# Nanobody design against a RelE/StbE family toxin

The target was a type II toxin-antitoxin system mRNA interferase toxin of the RelE/StbE family, from unclassified Elusimicrobiota.

Target sequence: MRRIEKTSVFTKDLEHLSENIQKEAWEVVSILRDNIFDKQLEIKKLEGYKKIWRVTIKKDYRLIYTFDKECIYLLRIKHRKDIYRTQIS

Starting nanobody, numbered sequentially rather than by an antibody scheme: DVQLQASGGGSVQAGGSLRLSCVASQNLDDFYILGWYRQVPGSQRERVALIIQQYTIYAGSVEGRFTISRDNAKNSIYLQMNNLKPEDSAVYYCRAEDDGVYWGQGTQVTVSS

Co-folded model of the target and the binder:
């Protein structure tokens, strides 16, 4: 089971979201730890980036991450309208 | 095929600074994770600092004291270590990752009180 690492930006992103979205985000992260390609999650690879993925949180939010064999690295969590071409920053 | 050469270690008194360097045999943009790890004898390697795209991640014990950076023109990754403490003593390894994981040979850092 992979460890979780977070950017300080991810922590700030999450703190500004409602408690309901924060709870759902952590539930989705737990699912990713169990199966990084869980078929019930809405997972997509971000175009234009090397090995950067997004997963849907409660319809309107996207959690941006990458991973290796040992870790999942949580980069950002943003509303879907805010993550188009500029992306993980 | 990928080679990483770490250097810049040494001995320093507590409160001092060191800058570690790691030269890669190819363009740093070929890798999606770059970083520094450290290991004391008898322990597992622990993450010190990573670069992923424009973001950095630090171990809590070094945040505010250490800075990871890169220079693509020199294929080099750096770790600036300020306000060093005896508990920072370890062998420091650079690491790069694409489809595989690649390690440098390590450079010793020794901090005396």
């Amino acid at each position: 089971m992979r460890r979780i690492e977070k950017t300080s930006v991810f922590t700030k992103d999450l703190e500004h979201l409602s408690e309901n979205i924060q709870k759902e985000a952590w539930e989705v992260v737990s699912i990713l730890r169990d199966n990084i390609f869980d078929k019930q999650l809405e997972i997509k690879k971000l175009e234009g980036y090397k090995k950067i993925w997004r997963v849907t949180i409660k319809k309107d939010y996207r959690l941006i991450y990458t991973f290796d064999k040992e870790c999942i690295y949580l980069l950002r969590i943003k509303h879907r309208k805010d993550i188009y071409r500029t992306q993980i920053s | 095929d990928v080679q990483l050469q770490a250097s810049g270690g040494g001995s320093v008194q507590a409160g001092g600074s060191l800058r570690l360097s790691c030269v890669a045999s190819q363009n740093l943009d070929d890798f999606y994770i770059l970083g520094w790890y450290r290991q004391v004898p008898g322990s597992q390697r622990e993450r010190v600092a990573l670069i992923i795209q424009q973001y950095t991640i630090y171990a809590g014990s070094v945040e505010g004291r250490f800075t990871i950076s890169r220079d693509n023109a020199k294929n080099s990754i750096y770790l600036q270590m300020n306000n060093l403490k005896p508990e920072d003593s370890a062998v420091y390894y650079c690491r790069a990752e694409d489809d595989g994981v690649y390690w440098g040979q390590g450079t010793q850092v020794t901090v005396s009180s």

All structures and binding effects here were computed, and confirming them would take experiments.

## I52V

Swapping the binder's I52, in CDR2, for valine was predicted to be very harmful. The isoleucine had rested against target T66, Y73 and L75, and with valine the binder could not be placed reliably on the target. Valine is only one carbon smaller, which suggests that this largely hydrophobic patch needs a close fit.

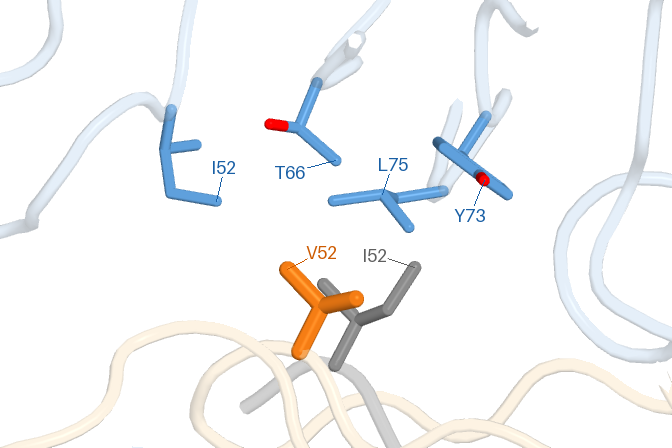
Binder swap I52V, with the old side chain in gray, the new one in orange, and target I52, T66, Y73 and L75 in blue. Throughout, dashed lines are the polar contacts of just the one model drawn; only those that persist from model to model count as bonds in the text.

## Q53R

With Q53R in CDR2, predicted affinity decreased sharply. The glutamine had lain against target Y49 and I52, while the arginine variant had no dependable binding position. A long, positively charged side chain may be hard to accommodate beside these residues and the nearby target K50.

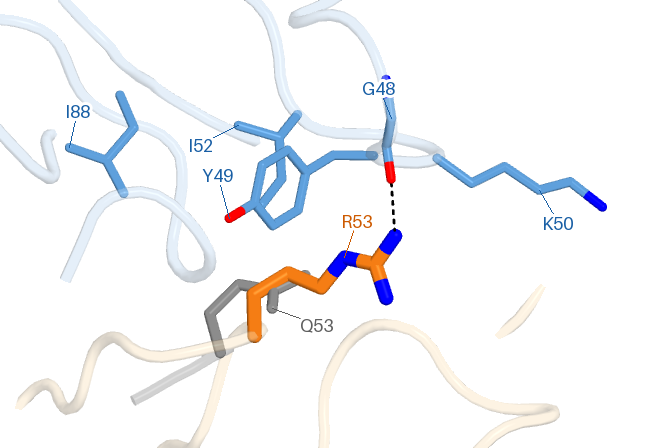
Binder swap Q53R near target Y49, K50, I52 and I88.

## Y32S

The CDR1 swap Y32S gave a poorer predicted binder. The tyrosine had packed against target K50, K51 and T66 and formed a hydrogen bond to the backbone of target F67. Serine still touched the lysines but lost T66 and the hydrogen bond, probably because its hydroxyl cannot reach as far.

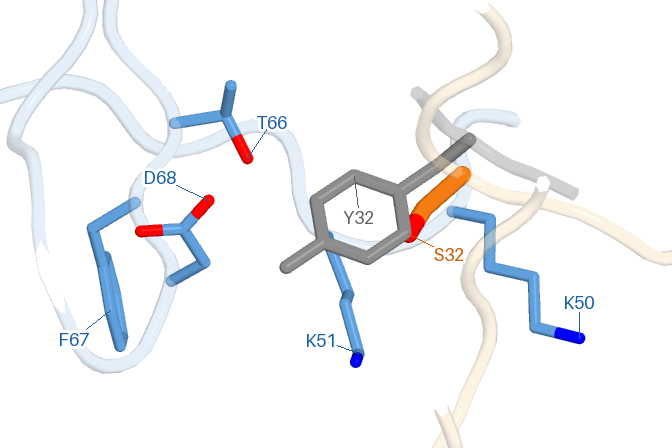
Binder swap Y32S with target K50, K51, T66, F67 and D68.

## D29E

D29E, also in CDR1, left predicted affinity about the same. The aspartate had only grazed target K50, and the glutamate made no lasting contact, as might be expected at the edge of an interface. The swap was not kept.

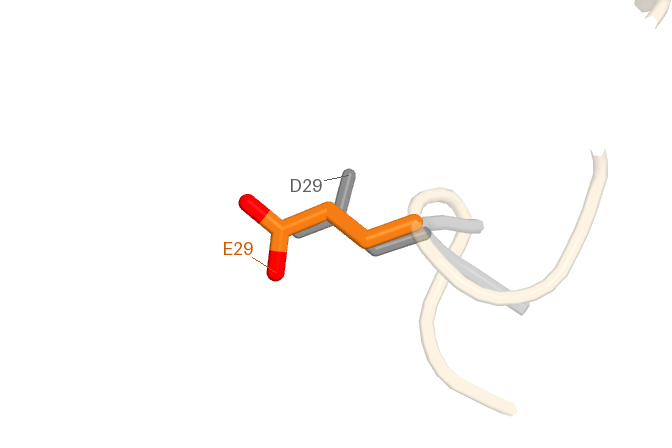
Binder swap D29E, with no target residue close enough to be drawn.

## I57T

The variant with I57T in CDR2 was predicted to bind far more weakly. The isoleucine had sat against target K6, T7 and Y73, and no convincing complex emerged with threonine. Threonine is similarly branched but smaller and more polar, so the lost nonpolar surface is a plausible cause.

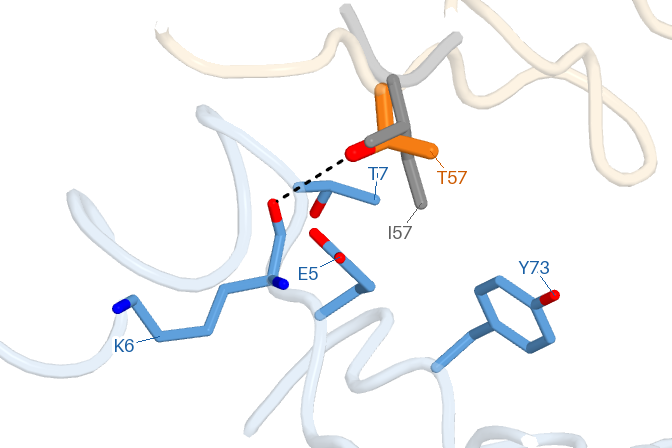
Binder swap I57T beside target E5, K6, T7 and Y73.

## I52Y and E97Y

Together, I52Y in CDR2 and E97Y in CDR3 were expected to hurt a great deal. Binder I52 had covered target T66, Y73 and L75, while binder E97 had touched the like-charged target D68. The variant's position on the target was too uncertain to assign new contacts. A tyrosine may be too bulky at position 52, but neither swap was tried alone.

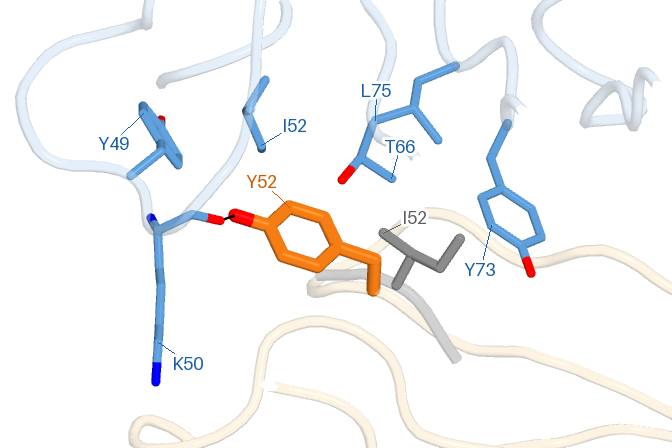
Binder swap I52Y among target Y49, I52, T66, Y73 and L75.

## Q53P

Proline at CDR2 position 53 made a much poorer predicted binder. The glutamine's packing against target Y49 and I52 gave way to a model with no trustworthy placement. Proline restricts the backbone and removes its amide hydrogen, so it may have distorted a loop that carries much of the interface.

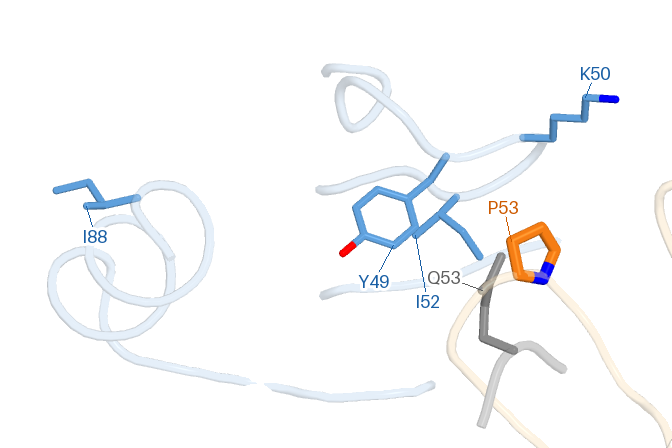
Binder swap Q53P with target Y49, K50, I52 and I88.

## Y32H and L50R

Predicted affinity decreased when Y32H in CDR1 was paired with L50R in CDR2. Histidine kept the packing against target K50, K51 and T66 but lost the hydrogen bond to the target F67 backbone. Arginine touched target Y73, as leucine had, and added a salt bridge to target E5. Elsewhere, the binder's framework R47 came close to the like-charged target R3. The lost bond and this repulsion may have outweighed the new bridge, though each swap's share is unknown.

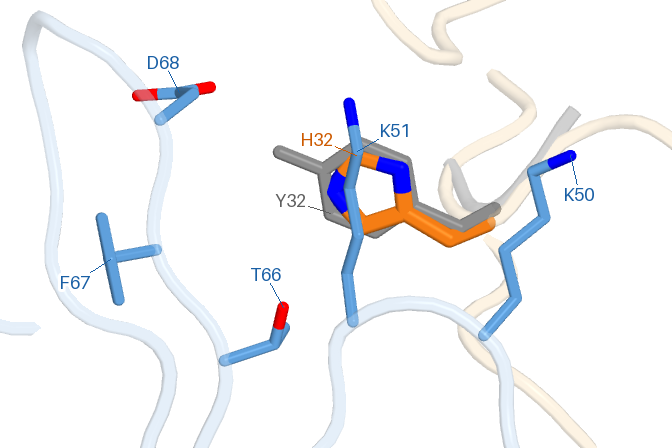
Binder swap Y32H next to target K50, K51, T66 and F67.

## L50I and V101A

The variant combining L50I in CDR2 with V101A in CDR3 was predicted to bind much more tightly. It became the best design so far, and both swaps were carried forward. Isoleucine lay against target Y73 just as leucine had, and neither valine nor alanine at position 101 made steady contact. Binder I33 gained a contact with target D68. These small differences do not explain so large a gain, and neither swap can be credited alone.

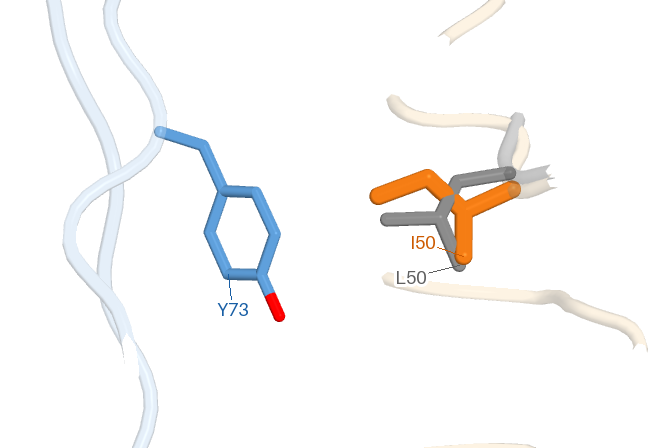
Binder swap L50I beside target Y73.

## Y32T and Q53R

Adding Y32T in CDR1 and Q53R in CDR2 to the best design so far was predicted to be very harmful. Threonine touched target K51 and hydrogen-bonded to the target K50 backbone, but gave up the tyrosine's contacts with T66 and F67. Arginine kept the glutamine's packing against target Y49 and I52.

Elsewhere, the salt bridge to target K51 passed from binder D99 to E97, binder I57 gained contact with target Y73, and binder I33 lost target D68. Given the earlier results at positions 32 and 53, both swaps may have contributed.

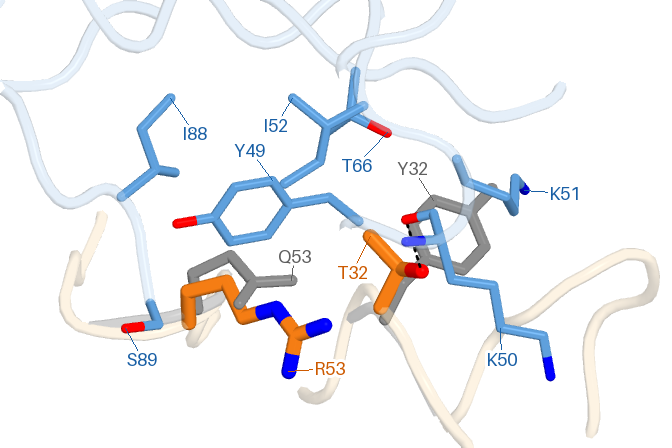
Binder swaps Y32T and Q53R with target Y49, K50, K51, I52 and T66.

## Q53V

Q53V in CDR2 was predicted to be harmless, but brought no clear gain and was not kept. Valine packed against target Y49 and I52 as glutamine had, and binder Y55 picked up a contact with target I88. The glutamine's amide therefore seemed dispensable: a compact, uncharged side chain could serve here, although arginine and proline had not.

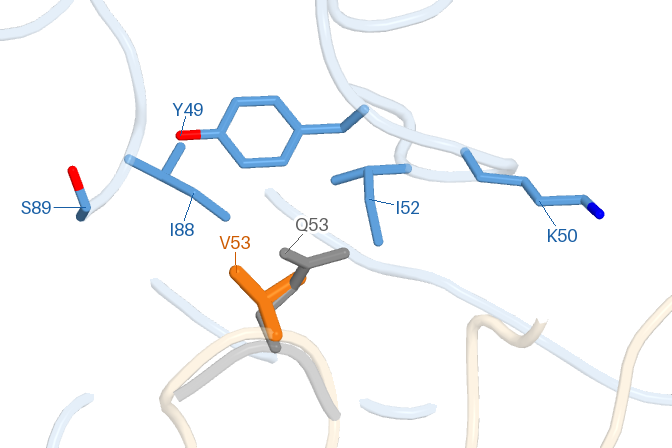
Binder swap Q53V near target Y49, I52 and I88.

## Y55I

Predicted affinity decreased steeply with the CDR2 swap Y55I. The tyrosine had spread across target T7, V9 and R76 and hydrogen-bonded to R76, whereas the variant found no reliable binding position. Isoleucine offers neither a broad ring nor a hydroxyl, so hydrophobic character alone appeared insufficient here.

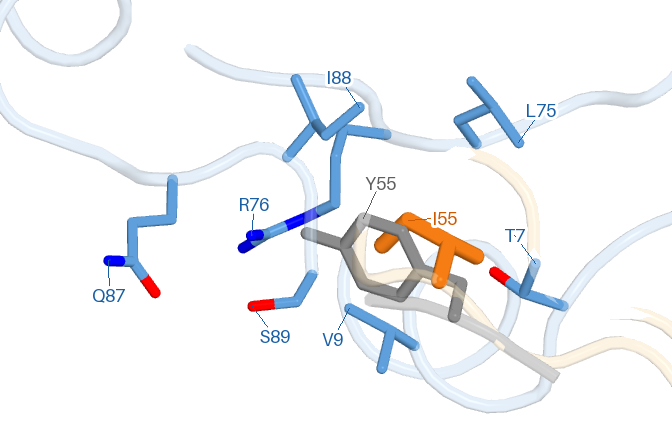
Binder swap Y55I among target T7, V9, L75 and R76.

## Q53V and Y55T

The CDR2 pair Q53V and Y55T produced a far poorer predicted binder. Binder Q53 had touched target Y49 and I52, and binder Y55 target T7, V9 and R76, but the new complex was too uncertain to interpret. Since Q53V alone had been tolerated, Y55T was the likelier cause. Threonine has a hydroxyl but lacks the tyrosine's reach and flat packing surface.

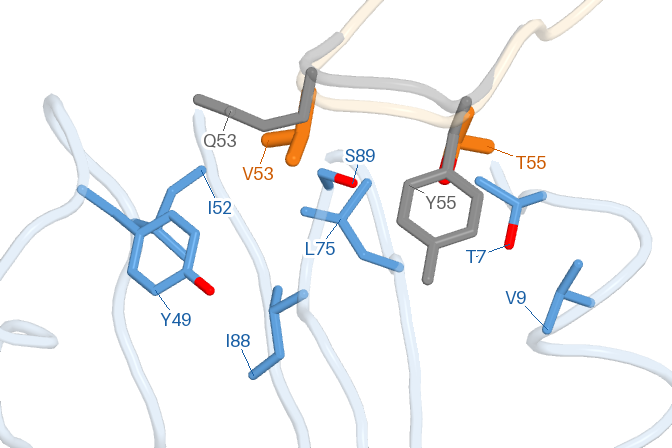
Binder swaps Q53V and Y55T, laid onto the earlier design's pose, with target T7, V9, Y49, I52 and L75.

## E97N

E97N in CDR3 was expected to help, and it joined L50I and V101A in the best design so far. The glutamate had held a negative charge close to target D68, while the neutral asparagine formed a hydrogen bond to it. Binder R95 also gained a salt bridge to target E70.

Some contacts were lost: binder I33 with target D68, binder Q54 with target S89, and the backbone hydrogen bond from binder D98 to target K51. Replacing a repulsion with favorable polar contacts probably more than made up for them.

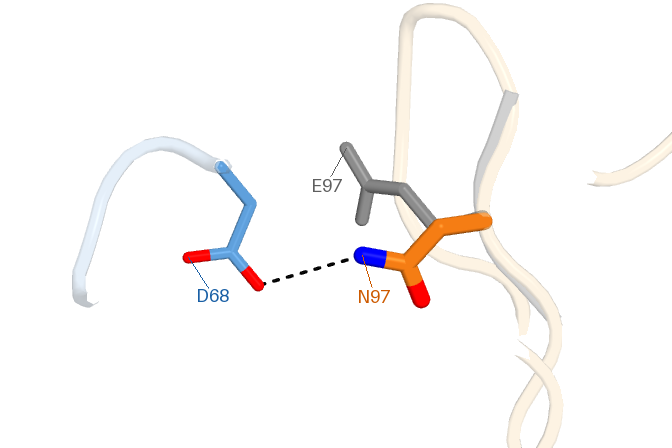
Binder swap E97N beside target D68.

## Y32P

With Y32P in CDR1, the nanobody was predicted to bind much more weakly. Proline stayed against target K50 and K51 but lost target T66 and the hydrogen bond to F67. Binder I33 gained contacts with target T66 and D68, and binder D98 regained its backbone bond to target K51. These apparently could not replace the tyrosine, and proline may also have strained the loop.

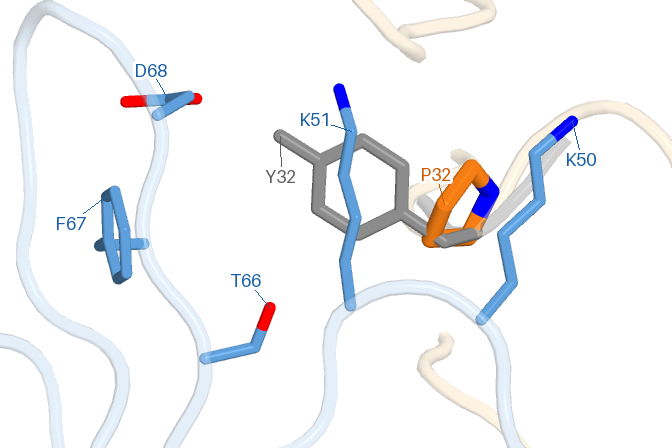
Binder swap Y32P with target K50, K51, T66, F67 and D68.

## Y32F

Y32F caused a large decrease in predicted affinity. Phenylalanine kept the contacts with target K50 and K51, but both the hydrogen bond to the target F67 backbone and the packing against T66 disappeared. Because this swap removes only the hydroxyl, it gave the clearest sign that this group helps anchor the CDR1 ring.

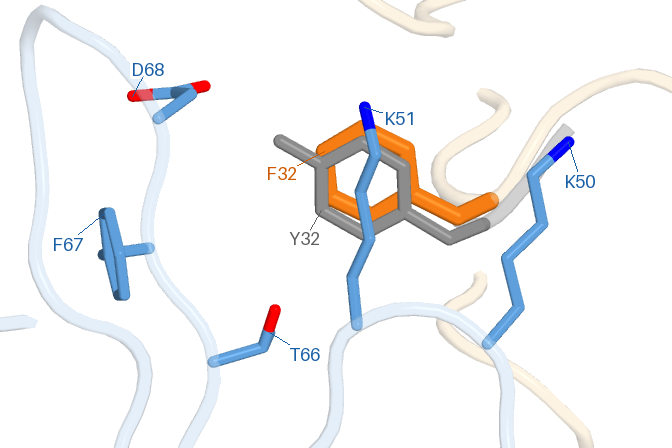
Binder swap Y32F near target K50, K51, T66 and F67.

## I50F and I52H

Making I50F and I52H together in CDR2 was expected to hurt badly. Both isoleucines had touched target Y73, with binder I52 also reaching target T66 and L75, and the variant could not be positioned with confidence. Two rings may have crowded this patch, and histidine adds polarity, but the effects could not be separated.

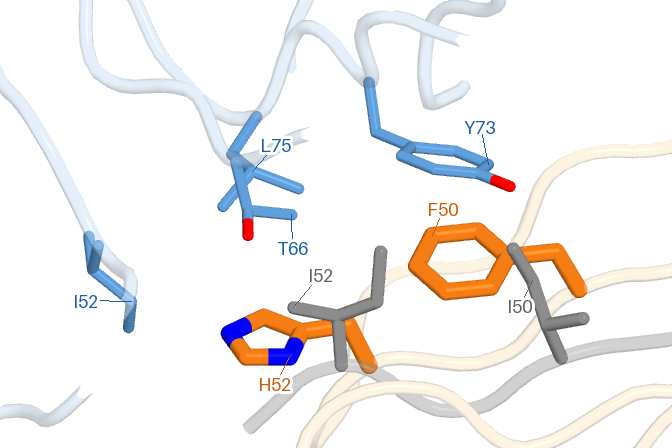
Binder swaps I50F and I52H with target I52, T66, Y73 and L75.

## Y32W

Tryptophan at CDR1 position 32 was predicted to be strongly harmful. It packed against target K51 and T66 but lost K50 and the hydrogen bond to F67. Binder R47 and Q54 gained contacts with target E5 and S89, respectively, while binder Y55 lost target L75. The larger ring system presumably could not put its own hydrogen-bond donor where the tyrosine's hydroxyl had been.

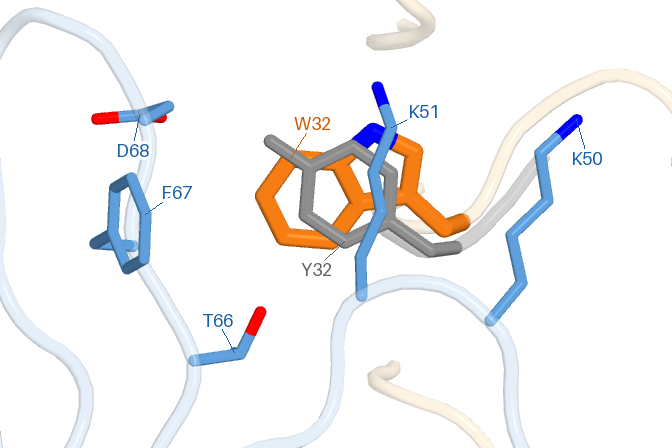
Binder swap Y32W among target K50, K51, T66, F67 and D68.

## Y32L

The Y32L variant was a much poorer predicted binder than the best design so far. Leucine touched only target K51, losing K50, T66 and the bond to F67. Binder D98 formed a salt bridge with target K51, which seemingly did not compensate. Like every other replacement at this CDR1 position, leucine failed to reproduce the tyrosine's combination of packing and hydrogen bonding.

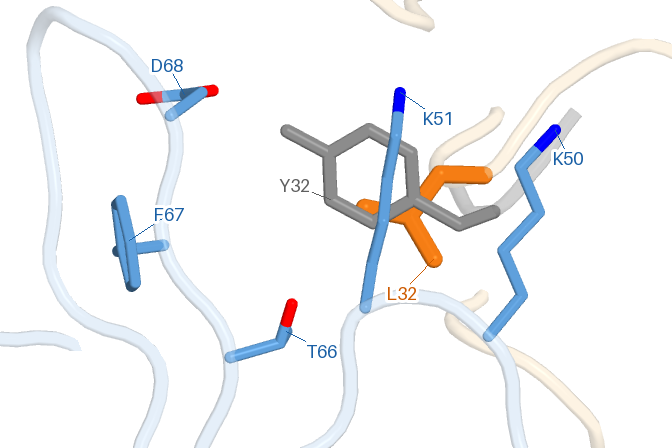
Binder swap Y32L next to target K50, K51, T66 and F67.

## Final design: L50I, E97N and V101A

The best design overall carried L50I, E97N and V101A. It was predicted to bind far more tightly than the starting nanobody, and its interface was modelled with confidence.

Final sequence: DVQLQASGGGSVQAGGSLRLSCVASQNLDDFYILGWYRQVPGSQRERVAIIIQQYTIYAGSVEGRFTISRDNAKNSIYLQMNNLKPEDSAVYYCRANDDGAYWGQGTQVTVSS

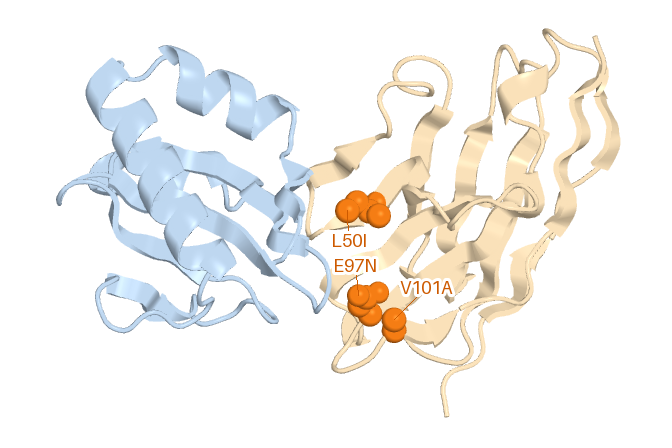
The whole final complex, with the target in pale blue, the binder in pale orange, and the side chains changed by L50I, E97N and V101A as orange spheres.

## What this target wants from a binder

The predictions favored a closely fitted, nonpolar CDR2: binder I52 against target T66, Y73 and L75, binder I50 against target Y73, and binder I57 against target K6 and T7. Isoleucine at position 50 was favored in combination with alanine at 101. Binder position 53, against target Y49 and I52, accepted glutamine or valine.

They also favored keeping two binder tyrosines. Y32 packed against target K50, K51 and T66 while hydrogen-bonding to the F67 backbone, and Y55 covered target T7, L75 and R76 in the final model. No replacement tried at either position did as well.

Around these residues, the favored design had complementary charges, with binder R47 facing target E5, binder R95 facing target D68 and E70, and binder D99 facing target K51. At binder position 97, a neutral hydrogen-bonding side chain suited target D68.

On these predictions, the things to avoid in the binder are a negative charge at 97, arginine or proline at 53, shrinking the isoleucines at 52 or 57, and replacing either tyrosine. Rings at 50 or 52 also fared poorly, though they were tried only in paired swaps.